Scientist: The target is peptide methionine sulfoxide reductase MsrA: MTTMEKKATFGAGCFWGVEAAYRQLPGVISTTVGYLGGTLDNPTYRDVCSGRTGHAEVVEVAYDAERITYDDLLTVFWENHDPTTLNRQGPDVGTQYRSAIFYHDDEQKSAAAASKEERERSGRYRRPIITEITPASSFYAAEDYHQQYLEKRGLSSCHIG

The starting minibinder is: GLEELERELERLIAKLAKRFGEKAMILIFFLMRIGVLAEELSEDTGGDEAAVNSYIASELKEHLQSMRDDDMLDADIERAILAMIRKYSQ

In silico complex, binder last:
Amino acid sequence: MTTMEKKATFGAGCFWGVEAAYRQLPGVISTTVGYLGGTLDNPTYRDVCSGRTGHAEVVEVAYDAERITYDDLLTVFWENHDPTTLNRQGPDVGTQYRSAIFYHDDEQKSAAAASKEERERSGRYRRPIITEITPASSFYAAEDYHQQYLEKRGLSSCHIG
Amino acid sequence: GLEELERELERLIAKLAKRFGEKAMILIFFLMRIGVLAEELSEDTGGDEAAVNSYIASELKEHLQSMRDDDMLDADIERAILAMIRKYSQ
Repeated sequence: MTTMEKKATFGAGCFWGVEAAYRQLPGVISTTVGYLGGTLDNPTYRDVCSGRTGHAEVVEVAYDAERITYDDLLTVFWENHDPTTLNRQGPDVGTQYRSAIFYHDDEQKSAAAASKEERERSGRYRRPIITEITPASSFYAAEDYHQQYLEKRGLSSCHIG
Repeated sequence: GLEELERELERLIAKLAKRFGEKAMILIFFLMRIGVLAEELSEDTGGDEAAVNSYIASELKEHLQSMRDDDMLDADIERAILAMIRKYSQ
């Protein structure tokens, strides 16, 4: 018997809080925060924070598909940030903080698109959902001190603002 | 190092979290980010204190303005940020 390990990648603002949200879920195997979607190879945190690289701050989630579904991960995604603010998450302004789903296969693409449509129809948001749905490109892991940043400081139960 | 900055940030973060809870969490994340980037800049410049202090002051000013624009500012939070801006603008 083998674990059905799959990968999902989300940008929803500052990756410290996004990672904390996913690490609490049963069926999530591991998380890695990093950078994806821009043009600079091997970026540093400071490069990305300039807002000029086109990279999003993202969390790459490794999950056991037999214990948690991609749709479950999408629910956490939608409920833990504002998906209606272009290139911004609260006071964090810049393309690195954009709402984005980076899919790894056609099944994820279809699920993300259907999920976005359902959320649009729900009437829950007063503005259009502007979440980018795009193929995952090269992922650059962030520096080690960013990994589990809130957890290492005893703040992993903090809500995403 | 930047041990004094880290202690200042930790104390301010603890007070803000206790007093304001969720409202202060956005500011807490911002303060943590400044600490991380200040450390990186210090390492990259070989400990250039003037460059690091200028960076800290500049980032605090931009964040404060953003909070004013969004009407997310509390008087006590503003006072704390302004005090740090004065210190790092020396």

Every structure and binding outcome here is computed, not measured.

What does the binder mutation M32I do in the first round?

Colleague: M32 is on the binder's second helix, but the starting design has no reliable placement on the target, so its contacts are unknown. The variant is a poorer predicted binder. Its placement is also uncertain, leaving no structural explanation. M32 stays.

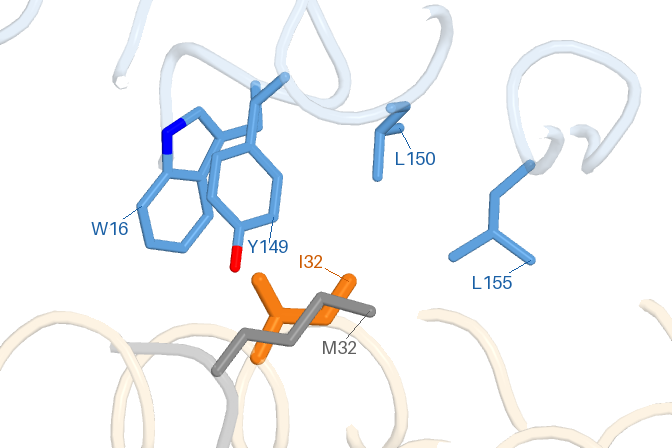
M32I with target W16, Y149, L150 and L155; the old side chain is gray, the new one orange and target residues blue. Only one of the repeated predictions is pictured each time, with dashes for its possible hydrogen bonds; the text follows the consensus of the predictions, so the two can differ.

Scientist: And M32G/R33N/L41Y, on the same helix?

Colleague: Again the original contacts are unknown. This combination is predicted to bind more weakly, remains unplaced and is dropped. Glycine may loosen the helix, but no mutation can be singled out.

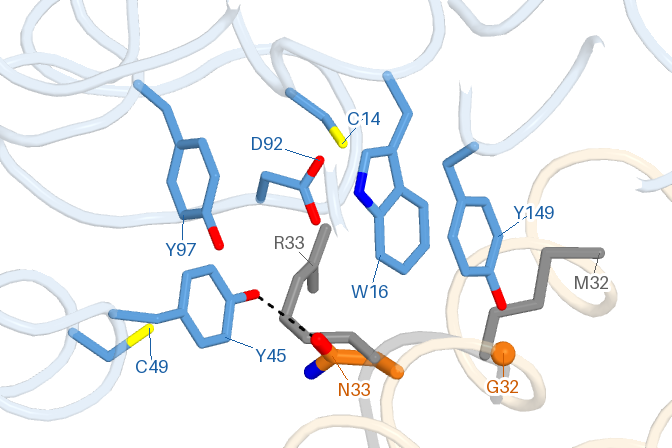
M32G/R33N with target W16, Y45, D92, Y97 and Y149.

Scientist: What about E40S, which removes a negative charge?

Colleague: Binder E40, further along that helix, has no assignable partners yet. Predicted binding is about the same, and the docking is still too uncertain to interpret. The starting design stands.

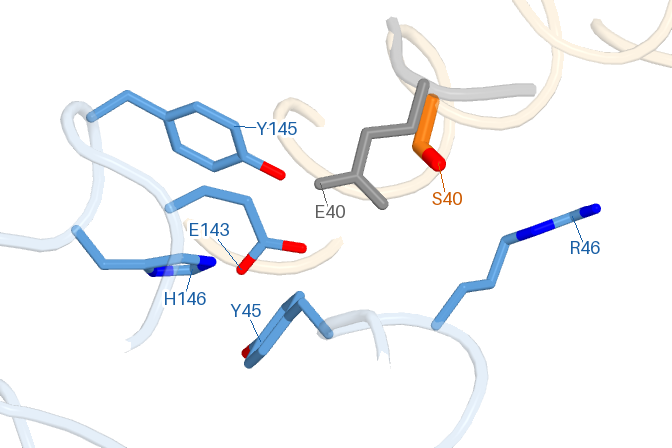
E40S with target Y45, R46, E143 and Y145.

Scientist: How does V36Y fare?

Colleague: Binder V36 lies a turn before E40, its contacts likewise unknown. The variant is a better predicted binder and becomes the best design so far. It now docks in a defined way, with the tyrosine against target Y45, Y145 and H146. A larger ring plausibly helps by reaching this aromatic patch.

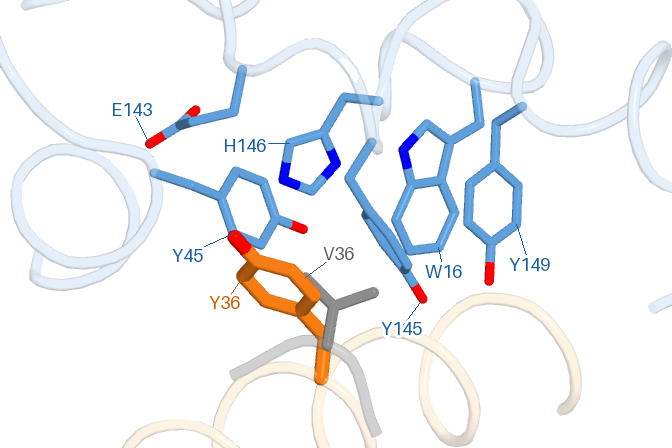
V36Y with target Y45, Y145 and H146.

Scientist: With that in place, what does A17L/L41F/D44S do?

Colleague: Binder A17, on the first helix, has no consistent target contact. On the second, L41 grazes target R46 and D44 forms a salt bridge with it. The combination is predicted to destabilize the complex and is discarded. The docking becomes uncertain again. Losing the salt bridge may contribute, though the mutations aren't separated.

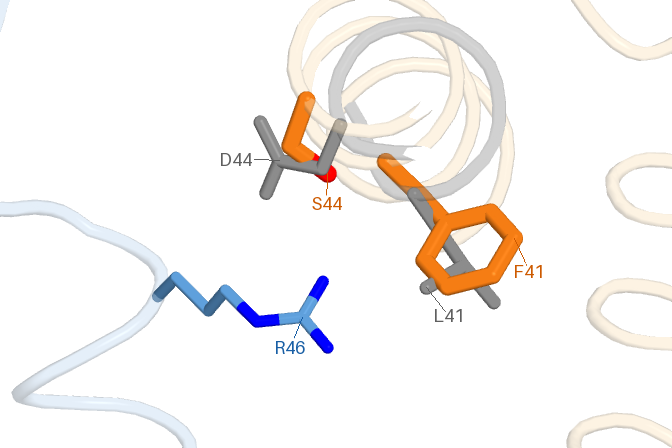
L41F/D44S with target R46.

Scientist: And M32H?

Colleague: Binder M32 now rests against target W16 and Y149. Predicted binding is essentially unchanged. Histidine touches both rings and adds a hydrogen bond to Y149, whose benefit may be offset by the cost of burying a polar group. Methionine is retained.

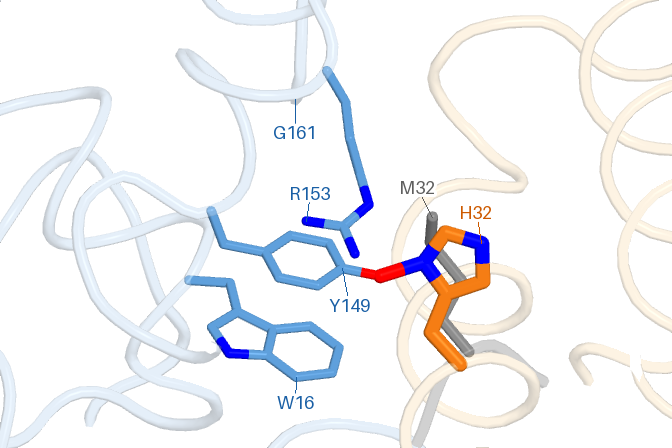
M32H with target W16 and Y149.

Scientist: F29Y adds a hydroxyl. What happens?

Colleague: F29, on the binder's second helix, nestles against target C14, G17 and L150. The variant is predicted to bind far more weakly. It cannot be placed reliably, and a likely inference is that this snug, largely nonpolar site has neither room nor a partner for the hydroxyl. F29 stays.

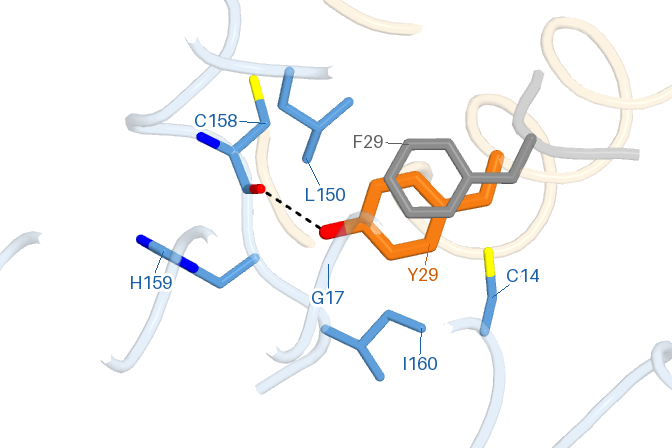
F29Y with target C14, G17 and L150.

Scientist: What about I26Y, a turn earlier?

Colleague: Binder I26 touches P91 in a target loop. The variant is a far better predicted binder and becomes the best design so far. Tyrosine extends along target Q89, G90 and P91. Its flat ring probably suits the proline ring and the backbone left exposed by glycine.

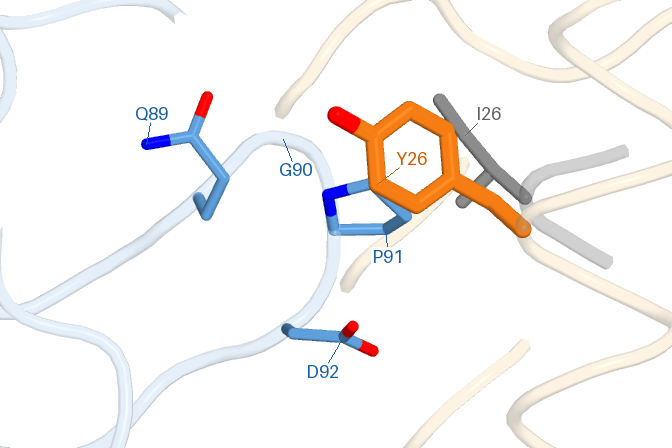
I26Y with target Q89, G90 and P91.

Scientist: How does E22L compare with that design?

Colleague: E22, near the start of the binder's second helix, leans on target I160. The mutation is predicted to weaken binding and is not kept. Leucine also touches I160, so the contacts don't explain the result.

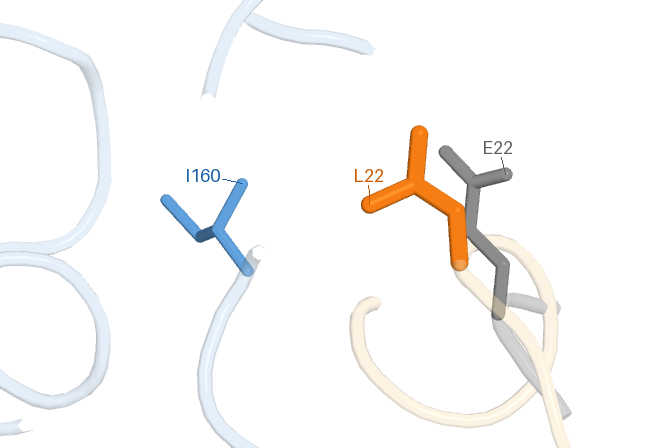
E22L with target I160.

Scientist: And Y26G?

Colleague: This removes the binder ring lying along target Q89, G90 and P91. It is predicted to destabilize the complex greatly. Glycine only brushes P91, while binder M67 loses contact with target P91 and binder D70 with target G90. The tyrosine seems to hold that loop against other parts of the binder too, and it stays.

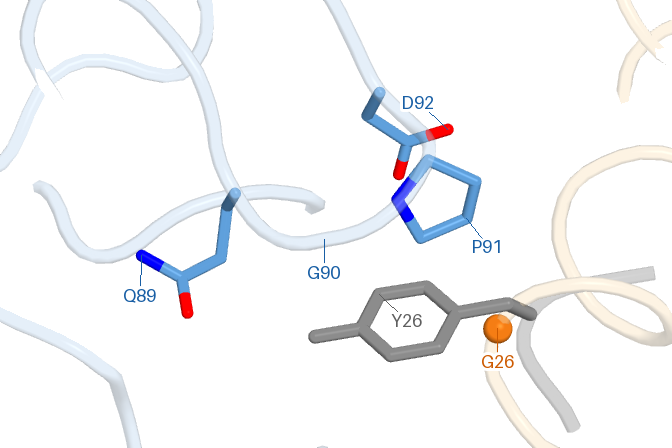
Y26G with target Q89, G90 and P91.

Scientist: What comes of L27Y/F30I/Y36V?

Colleague: On the binder's second helix, L27 and F30 make no lasting target contact, while Y36 meets target Y45, Y145 and H146. The combination is predicted to bind more tightly and becomes the best design so far.

Binder Y27 and I30 both reach target P91, and the restored V36 sits among target W16, Y45, Y145 and Y149. Binder Y26 gains a hydrogen bond to target Q89. Binder R33 gains contact with target W16 and a hydrogen bond to Y45, but leaves C49, and binder H63 and M67 leave target P91. The helix may be settling differently. No single mutation gets the credit, so valine works here without being shown to beat tyrosine.

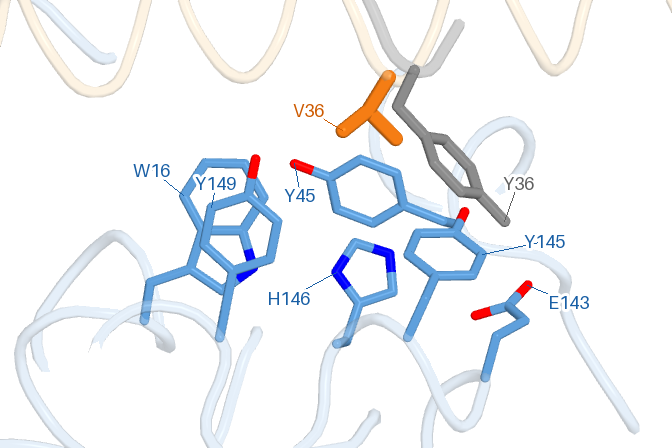
Y36V with target W16, Y45, Y145, H146 and Y149.

Scientist: What does the longer acid in D44E do?

Colleague: Binder D44 pairs with target R46. Predicted binding holds about level. Glutamate keeps the salt bridge, suggesting that either length can serve. Meanwhile binder E40 loses both a hydrogen bond to the backbone of target R46 and a close approach to negatively charged target E143, changes that may cancel. D44 remains.

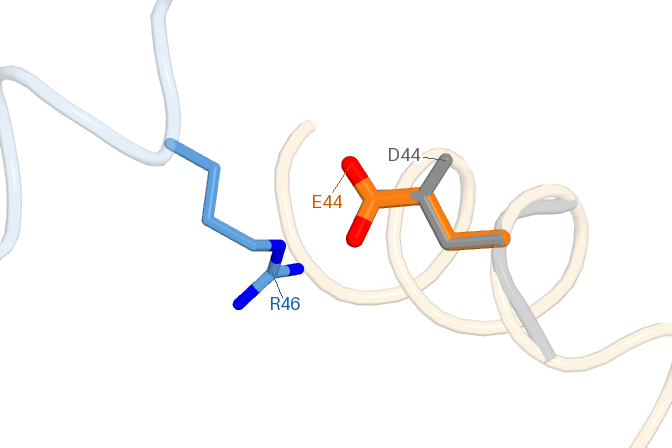
D44E with target R46.

Scientist: And Y26N?

Colleague: Binder Y26 now hydrogen-bonds to target Q89 and lies against Q89, G90, P91 and I160. The variant is a poorer predicted binder. Asparagine retains only the P91 contact, probably because it is too small to span the loop. Tyrosine is kept.

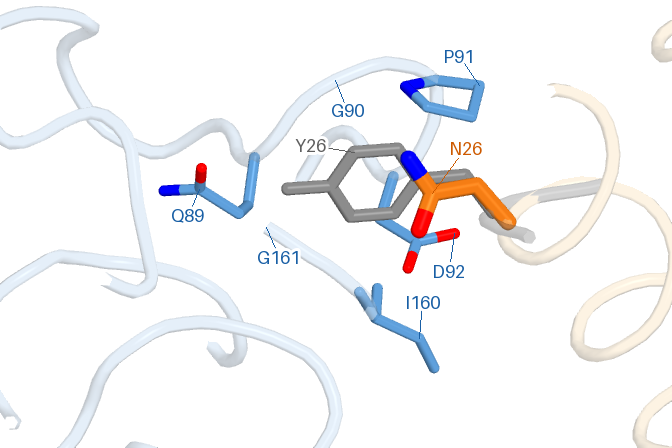
Y26N with target Q89, G90, P91 and I160.

Scientist: How does R33I fare?

Colleague: Binder R33 lies against target W16, Y45 and Y97, hydrogen-bonds to both tyrosines and forms a salt bridge with target D92. The variant is predicted to bind much more weakly, and no dependable docking remains. Isoleucine presumably lacks the reach, charge and hydrogen-bond donors that suit this aromatic site with its acidic partner. R33 stays.

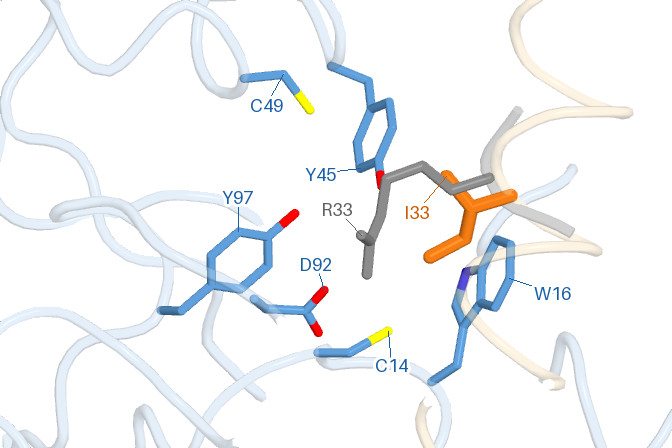
R33I with target W16, Y45, D92 and Y97.

Scientist: What about Y27F?

Colleague: Binder Y27 rests on target P91. Removing its hydroxyl is predicted to destabilize the complex, so tyrosine is retained. Phenylalanine still touches P91, but binder E40 loses its hydrogen bond to the backbone of target R46. That bond also disappears with D44E without a net penalty, so it is an incomplete explanation.

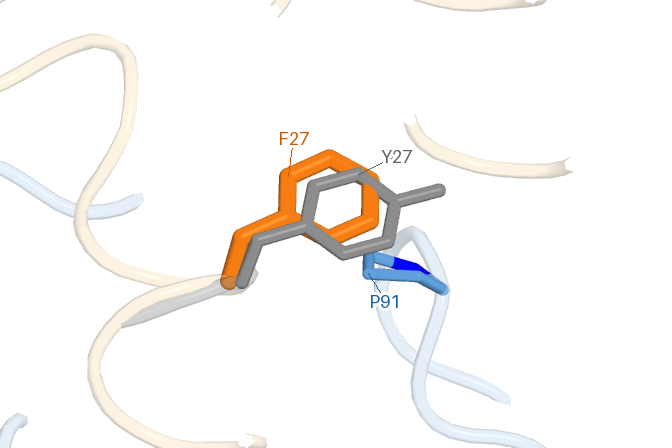
Y27F with target P91.

Scientist: Which design is best overall?

Colleague: The one from the L27Y/F30I/Y36V round, a far better predicted binder than the start, with a confidently modelled interface. Since binder position 36 is valine again, its net mutations are I26Y/L27Y/F30I.

Its sequence is: GLEELERELERLIAKLAKRFGEKAMYYIFILMRIGVLAEELSEDTGGDEAAVNSYIASELKEHLQSMRDDDMLDADIERAILAMIRKYSQ

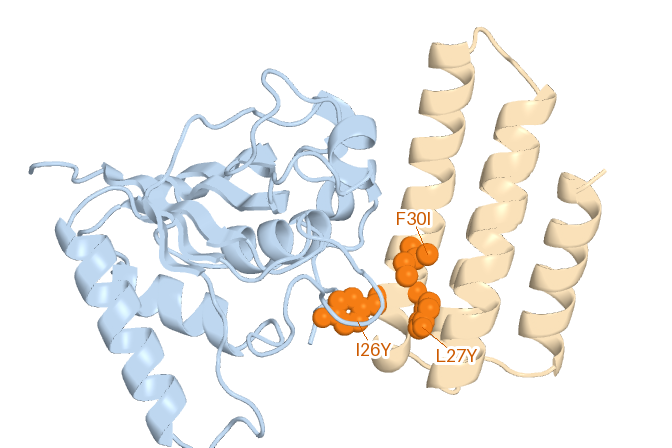
The final complex, with the target pale blue, the binder pale orange and side chains that differ from the start as orange spheres.

Scientist: So what does this target want from a binder?

Colleague: The predictions favor an interface carried by the binder's second helix. They prefer tyrosine at 26 along the target's Q89 to P91 loop, with binder Y27 and I30 against that proline. They favor phenylalanine at 29 beside target C14, W16, G17 and L150, and arginine at 33 reaching target D92 among aromatic rings.

Around these, binder M25 touches target C158, and binder L37 meets target Y45, R46 and C49, though neither is varied. Binder position 32 accepts methionine or histidine, 36 takes valine or tyrosine depending on context, and 44 accepts either acid opposite target R46. Binder E40 makes hydrogen bonds but sits near target E143, leaving its value unsettled.

The predictions disfavor shrinking binder position 26 to glycine or asparagine, adding a hydroxyl at 29, removing the one at 27, and placing isoleucine at 33 or leucine at 22.